# Side-chain swaps in a nanobody against a Meiothermus YlxR domain-containing protein

The surface that the nanobody covers on this Meiothermus YlxR domain-containing protein comprises a short strand, a helix near the C-terminus and the surrounding loops. Much of it is hydrophobic, with charged side chains nearby. All structures and binding changes described here are computed, not measured in the lab.

Target sequence: MPGKHIPIRQCVACRTRRPKRELLRIVLGEAGPVIDPTGRRPGRGAYVCPDNPECWSEKKLRRFAGAKATELSQALRTLLEGLLPRPS

Starting nanobody: DVQLVESGGGLVQAGGSLRLSCAASGFTIDNYNMYWGRQAPGKGREWVSGIISIRGLTAYASSVKGRFTISRDNAKNTLYLQMNNLKPEDTALYYCVKVDYYILRGGHPRPKYDYWGQGTQVTVSS

Predicted starting complex, target first:
């Protein structure tokens, strides 16, 4: 029986291990970070929680993105803040 | 063969409603980030609403939040945009997009996409 293998990855910001499909993939390309939601871009990838704004902070992204951490942090907030479930 | 076909546009009076459809073939829509964009005459393209493949999370531009609802029907492989309380400034060609990835430009995510639909015209009279 082909069981569903769910790959586990670690968020680069908070270090929480989660199913890969619950994480947003980031690839460092030649021109800077690329946000890769499908996971199909070539290259070494890293993963970040799309539902935890603390994981989008420049400080926590610096180890991964270095000088591009500010730009990546801003882009993640722009992309993801509207996608959070709203408390109501 | 990937194809996106929009429909459901038309002429509607201000305050009215329309539901746009984007029928997809060649891929399964719930595996991809998708969005609706629009282009008004003489203006650039504007992101309107998106649904991200991760857990089906949705987002809206501030100009449409509370009035528009994005959804999908996986059985029909179709993306929808329910547009309520339409205003003349919503007049535009509406199109759906399958997102491949995002590059960063000045801290803003810029989507790169393989496929666009041809679009469906929405015209809101005052």
């Amino acid at each position: 029986m082909p069981g569903k293998h769910i790959p586990i990855r670690q968020c680069v910001a908070c270090r929480t291990r989660r199913p890969k499909r619950e994480l947003l993939r980031i690839v460092l390309g030649e021109a800077g970070p690329v946000i890769d939601p499908t996971g199909r871009r070539p290259g070494r990838g890293a993963y970040v929680c799309p539902d935890n704004p603390e994981c989008w902070s420049e400080k926590k992204l610096r180890r991964f993105a270095g000088a591009k951490a500010t730009e990546l942090s801003q882009a993640l907030r722009t992309l993801l803040e509207g996608l959070l479930p709203r408390p109501s | 063969d990937v194809q996106l076909v929009e429909s459901g546009g038309g002429l509607v009076q201000a305050g009215g409603s329309l539901r746009l459809s984007c029928a997809a073939s060649g891929f399964t829509i719930d595996n991809y980030n998708m969005y609706w964009g629009r282009q008004a005459p003489g203006k650039g393209r504007e992101w309107v609403s998106g649904i991200i493949s991760i857990r089906g999370l949705t987002a809206y531009a501030s100009s449409v939040k509370g009035r528009f609802t994005i959804s999908r029907d996986n059985a029909k492989n179709t993306l929808y945009l329910q547009m309520n309380n339409l205003k003349p400034e919503d007049t535009a060609l509406y199109y759906c997009v399958k997102v491949d990835y995002y590059i960063l430009r000045g801290g803003h995510p810029r989507p790169k996409y393989d496929y666009w639909g041809q679009g469906t015209q929405v015209t809101v009279s005052s």

Residues are numbered sequentially along each chain, not by an antibody scheme. At the start, binder Y102 in CDR3 pairs its backbone with target I35, while binder L104 sits between the strand and the helix. CDR1 meets the target loop around P37 and R40, and CDR2 reaches target P50 and L83. Each variant is made from the working design, the best so far, and all swaps are in the binder.

## 1. I54→A and Y101→E

What happens to predicted binding with I54→A and Y101→E is that it goes down. Beforehand, binder I54 in CDR2 rests on target E22, L24 and P50, and binder Y101 in CDR3 on target V34 and R41. The variant has no reliable pose. Both swaps remove nonpolar surface, so either could be responsible.

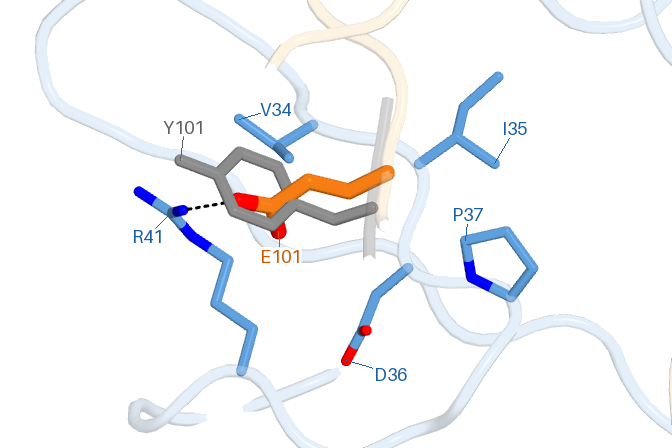
Y101→E near target V34 and R41, with the old side chain gray, the new one orange and target residues blue. The close-ups each come from a single predicted structure, whose polar contacts are dashed; some don't hold up in repeat predictions, and the text doesn't count them.

## 2. N31→D and N33→H

Should N31→D and N33→H be made, recognition of the target is expected to improve greatly. In CDR1, N31 has no steady partner, whereas D31 forms a salt bridge with target R40. Binder H33 lies against target P37, as the asparagine does. Charge pairing and ring-on-ring packing are both plausible contributors, but their effects cannot be separated. Both swaps enter the working design.

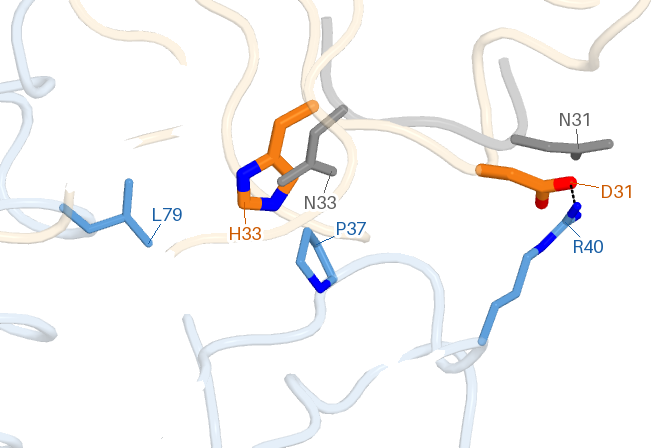
N31→D and N33→H with target P37, R40 and L79.

## 3. L104→N and Y113→L

Introduce L104→N and Y113→L, and the result is a steep decline in predicted binding. Binder L104 nestles among target P33, I35, E71, L72 and A75, while binder Y113, later in CDR3, has no stable contact. The variant cannot be placed with confidence. A polar amide probably suits the leucine's largely nonpolar site poorly, although losing the tyrosine may also matter.

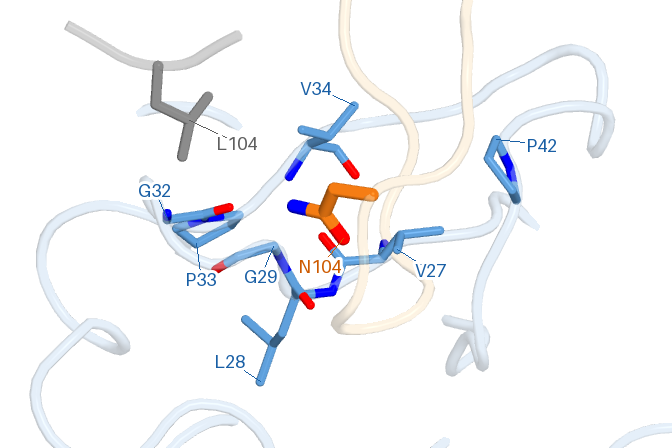
L104→N, with the variant laid onto the earlier design's pose, near target G32, P33 and V34.

## 4. R110→Y

The computed outcome of R110→Y for engagement of the target is an improvement. In CDR3, R110 only grazes target S88, whereas Y110 lies against target R86. That arginine also gains a hydrogen bond and packing from binder H108, and a backbone pairing with binder P109. Replacing a positive charge with an aromatic ring probably helps CDR3 settle against the arginine-bearing tail. The swap is carried forward.

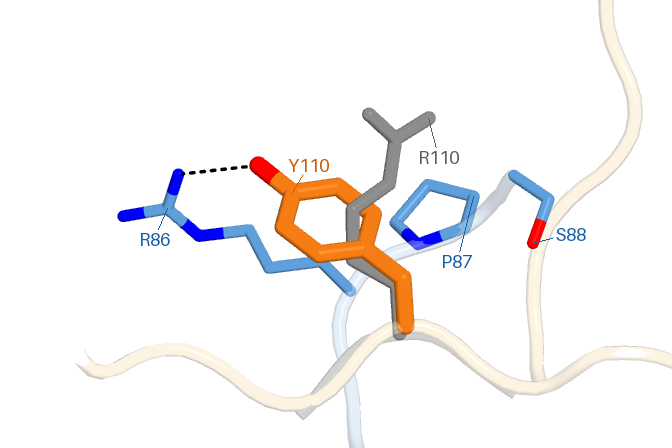
R110→Y beside target R86, P87 and S88.

## 5. D100→W and L104→V

The thing to know about D100→W with L104→V is that the pair greatly weakens the modelled interaction. Binder position 100 in CDR3 only skims the target's P37 loop with either side chain. Binder V104 keeps most of the leucine's partners and adds a backbone hydrogen bond to target P33, but no longer reaches target L72. Valine may be too short, or the bulky tryptophan may disturb CDR3.

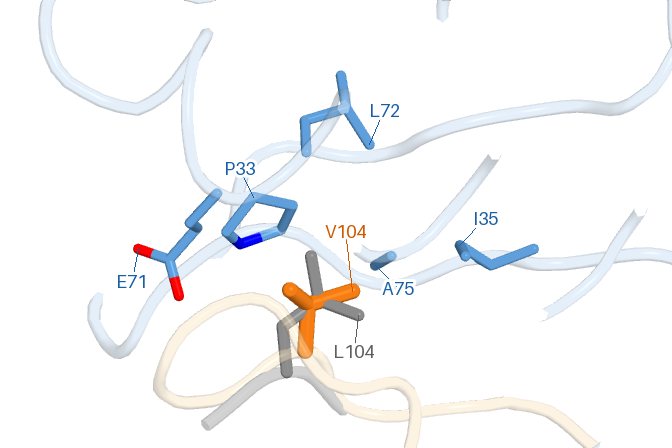
L104→V among target P33, I35, E71, L72 and A75.

## 6. I52→L

With I52→L, predicted binding goes down. In CDR2, I52 rests on target L79, whereas L52 merely brushes target L80. Binder Y35, L57 and A59 also lose their respective contacts with target P85, L80 and L84. The two side chains are equal in size, so the altered branching may unsettle nearby packing.

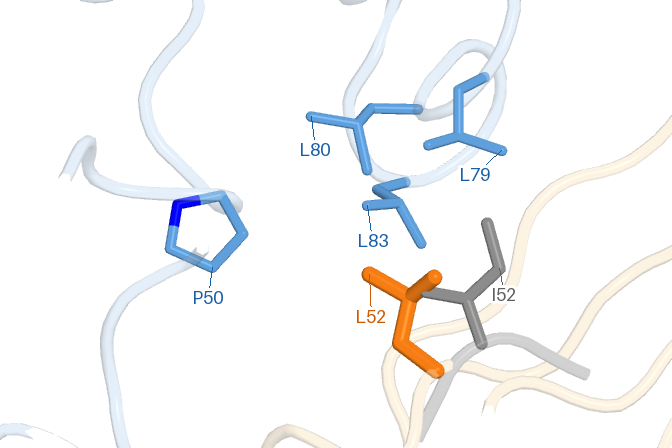
I52→L near target P50, L79, L80 and L83.

## 7. D30→G and Y102→T

Should D30→G and Y102→T be made, recognition is predicted to deteriorate sharply. Binder D30 in CDR1 has no steady partner, but binder Y102 lies against target I35, P37, L79 and P85. No dependable pose emerges for the variant. Threonine is probably too small to cover that hydrophobic patch, though an effect of the glycine cannot be excluded.

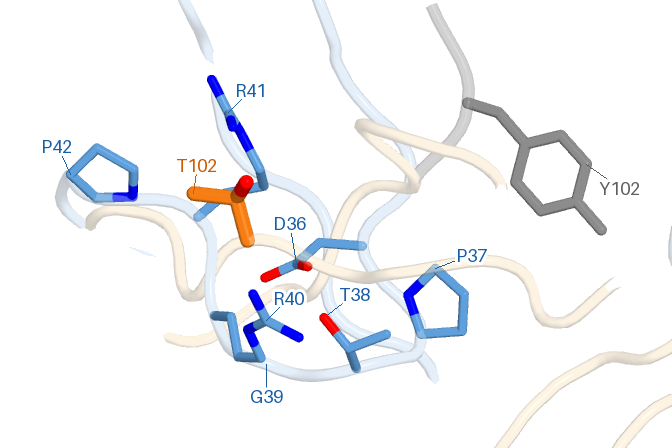
Y102→T, with the variant laid onto the earlier design's pose, beside target D36 through P42.

## 8. H33→I and H108→D

Introducing H33→I and H108→D brings a large decline in computed binding. Binder I33 still touches target P37. In CDR3, D108 gives up the histidine's hydrogen bond and packing with target R86, and only grazes target Q74, A75 and T78. Opposite charge alone thus does not secure the arginine. That loss is a plausible cause, but neither swap is tested alone.

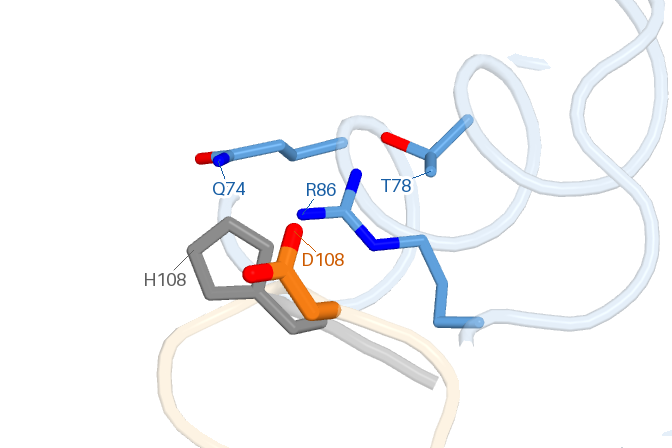
H108→D with target Q74, T78 and R86.

## 9. L57→P

The predicted outcome of L57→P for engagement is a heavy loss. This CDR2 position moves from target L80 to target P50, while binder Y35, R55 and A59 lose target P85, D51 and L83, respectively. Proline restricts the backbone and lacks an amide hydrogen, so it may distort this stretch of CDR2.

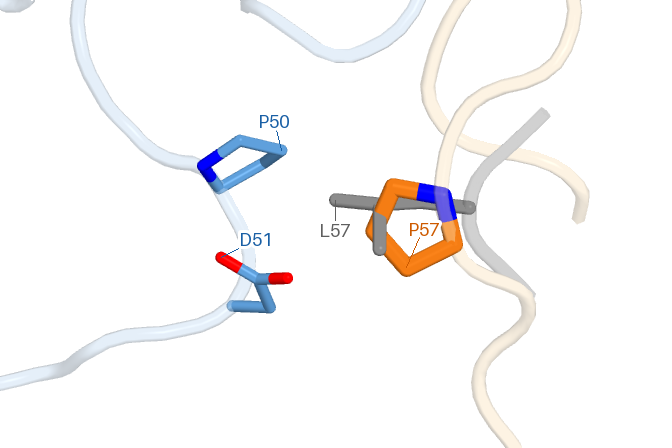
L57→P near target P50 and D51, with the old binder laid onto the new pose.

## 10. Y102→L

The thing to know about Y102→L is that it severely weakens the predicted interaction. The tyrosine spans the target's strand, helix and tail, touching I35, L79 and P85, whereas the leucine variant has no trustworthy pose. This lone swap suggests that hydrophobicity is not enough here and that the broad ring matters.

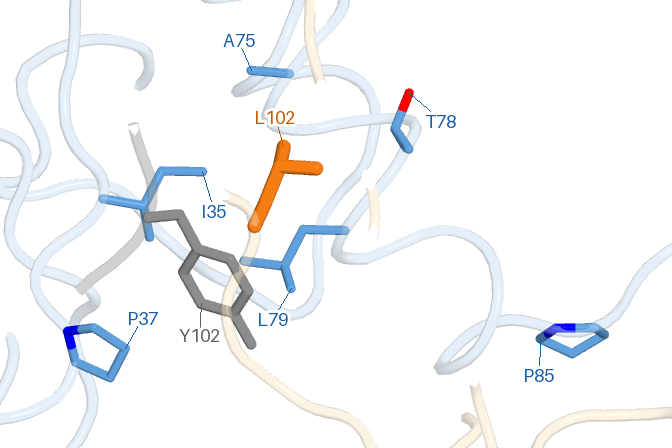
Y102→L among target I35, P37, L79 and P85.

## 11. I54→L and D114→E

What happens to modelled binding with I54→L and D114→E is that it falls steeply. Binder position 54 trades target E22 and P50 for R21 and L24, keeping L23. In CDR3, E114 loses the salt bridge that D114 makes with target R40. The pose shifts, and binder Y35 and W47 lose contacts with the tail. Both swaps conserve chemistry, so altered geometry at either site is the likely cause.

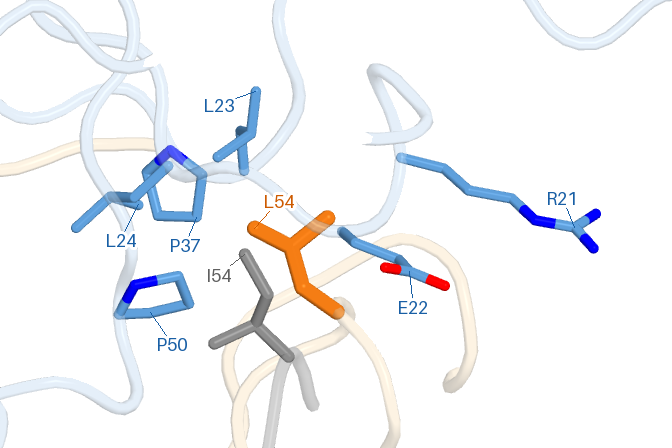
I54→L near target R21, E22, L23, L24 and P50.

## 12. G106→R

Should G106→R be made, recognition is expected to deteriorate. This CDR3 position keeps its backbone hydrogen bond to target E71, but the arginine forms no salt bridge there. Polar contacts appear elsewhere, yet binder H108 loses its hydrogen bond to target R86, and binder Y35 and L57 lose packing. A large side chain may force an unfavorable adjustment of the loop.

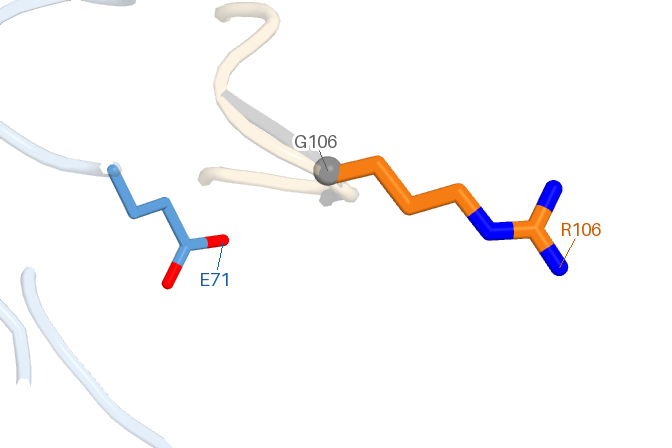
G106→R beside target E71.

## 13. I52→L and K112→I

Introduce I52→L with K112→I, and the result is an improvement in predicted binding. Binder L52 only brushes target L79 and L80, and CDR3 position 112 has no steady contact before or after. Framework W47 gains a hydrogen bond to the backbone of target R86. Since I52→L alone is unfavorable in the same background, K112→I appears to supply the benefit, alone or in combination, though its contacts do not show how. Both swaps join the working design.

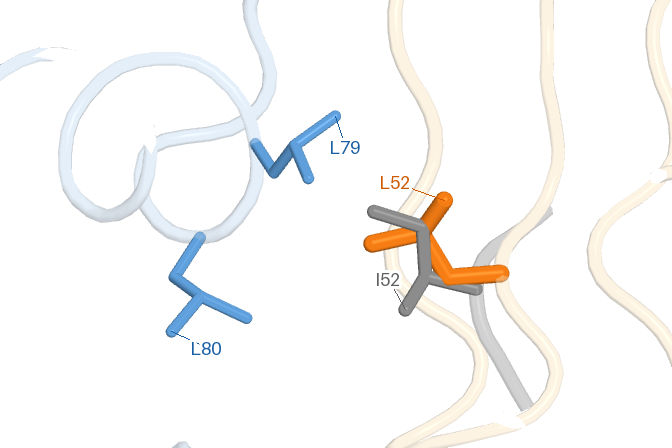
I52→L beside target L79 and L80.

## 14. T58→P and Y101→R

The computed outcome of T58→P and Y101→R for engagement is a large loss. Binder T58 in CDR2 scarcely meets target G82, while binder Y101 lies on target V34 and R41. The variant's placement is uncertain. Arginine could be repelled by target R41, and proline could strain CDR2.

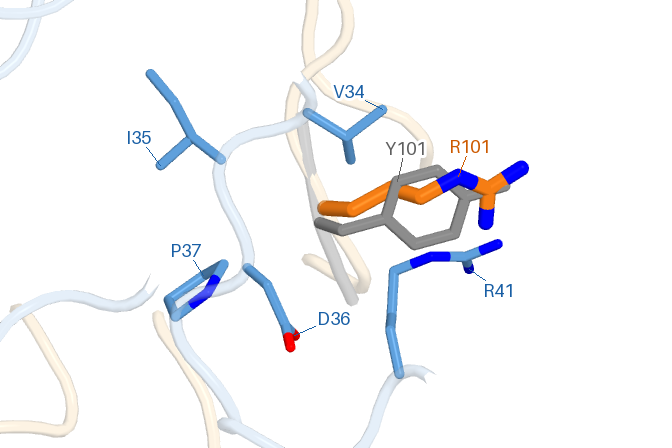
Y101→R near target V34 and R41.

## 15. L57→F and H108→N

The point about L57→F with H108→N is that the pair greatly weakens the predicted interaction. Binder F57 retains the contact with target L80. Binder N108 leaves target R86 and only skims A75 and T78, and binder W47 loses its hydrogen bond to the tail. The parallel with variant 8 suggests that the histidine matters, although the bulkier phenylalanine may contribute.

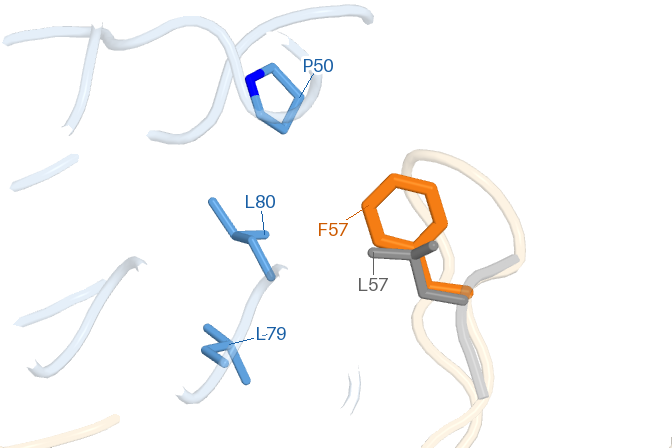
L57→F near target P50, L79 and L80.

## 16. Y32→R

With Y32→R, computed binding goes down. In CDR1, Y32 rests on target T38, whereas R32 finds no steady partner. Binder K98 also ends up near target R40, a like charge. Lost ring packing and added positive charge near this basic loop may both be unfavorable.

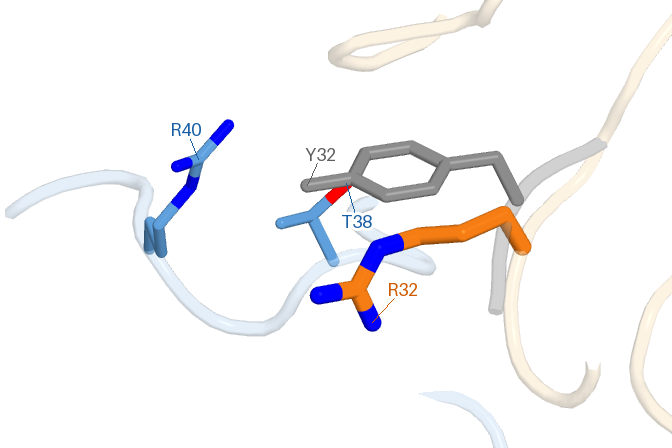
Y32→R with target T38 and R40.

## 17. Y113→N

Should Y113→N be made, recognition is predicted to deteriorate sharply. Binder Y113 only grazes target S88, and the asparagine has no lasting contact, so direct interactions explain little. Binder Y35 and W47 lose packing on the tail, suggesting that the tyrosine supports the binding surface indirectly. A regained salt bridge between binder D31 and target R40 does not compensate.

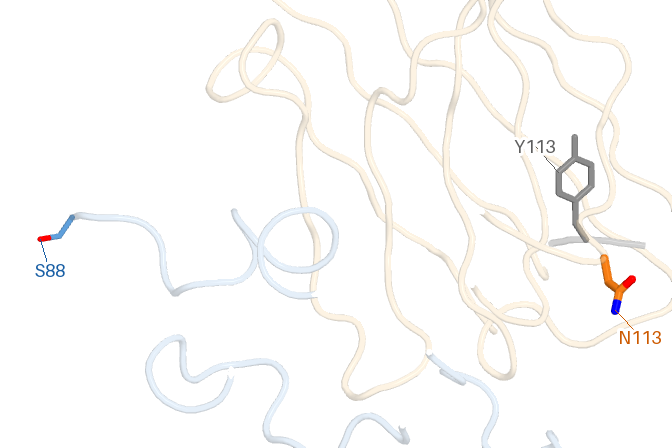
Y113→N near target S88.

## 18. R55→K

Introducing R55→K brings essentially no shift in predicted binding. In CDR2, R55 lies against target D51, which K55 touches only lightly. The retained positive charge may suffice, or the contact may contribute little. The working design keeps the arginine.

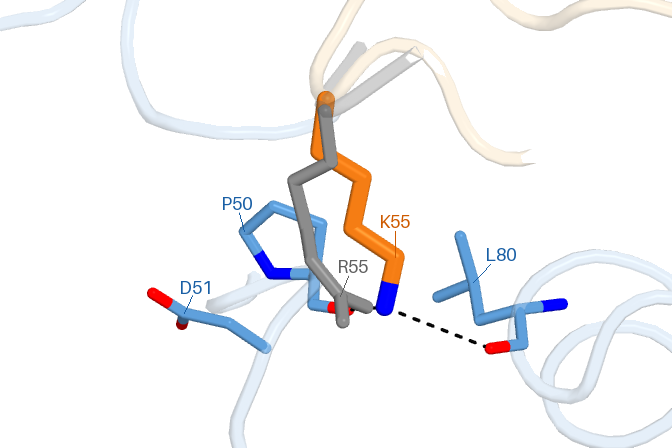
R55→K near target P50, D51 and L80.

## The resulting design

Variant 13 is the best overall, carrying N31→D, N33→H, I52→L, R110→Y and K112→I. It is predicted to bind far better than the starting nanobody, and its interface is modelled with confidence.

Final sequence: DVQLVESGGGLVQAGGSLRLSCAASGFTIDDYHMYWGRQAPGKGREWVSGILSIRGLTAYASSVKGRFTISRDNAKNTLYLQMNNLKPEDTALYYCVKVDYYILRGGHPYPIYDYWGQGTQVTVSS

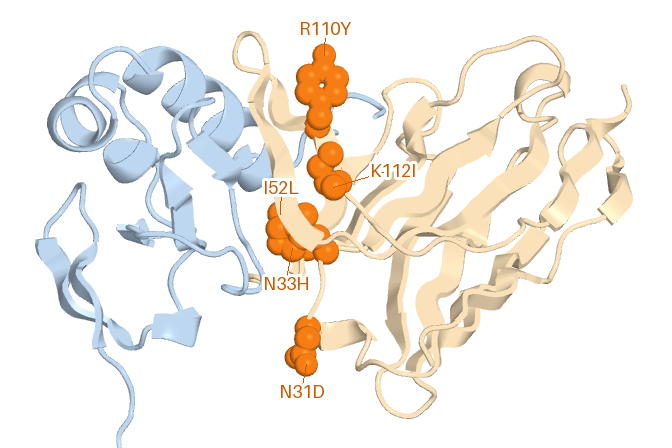
The whole final complex, with the target pale blue, the binder pale orange and side chains that differ from the start as orange spheres.

## What this target wants from a binder

The predictions favor a CDR3 that covers the target's hydrophobic strand and helix while making backbone hydrogen bonds to both. The clearest preference is for tyrosine at binder position 102. Leucine at 104 and tyrosine at 101 also appear favored, although that evidence comes from paired swaps.

Along the target's tail, from L84 to S88, the predictions favor ring-bearing side chains. Binder Y110 and probably H108 suit target R86, with binder Y35, W47, P109 and P111 alongside. Binder Y113, and I112 in combination with L52, are favored despite little direct contact.

In CDR2, the favored design places aliphatic I54 and L57 against target P50 and L80, respectively, and position 55 accepts either arginine or lysine. In CDR1, the predictions favor Y32 and the D31/H33 pair, although the salt bridge from D31 is not a steady feature of the final interface.

The predictions disfavor proline at binder position 57, arginine at 32 or 106, and smaller replacements for the tyrosines at 102 and 113. Even conservative swaps can lower predicted binding, and new polar contacts do not rescue the variants that lose packing along the target's tail.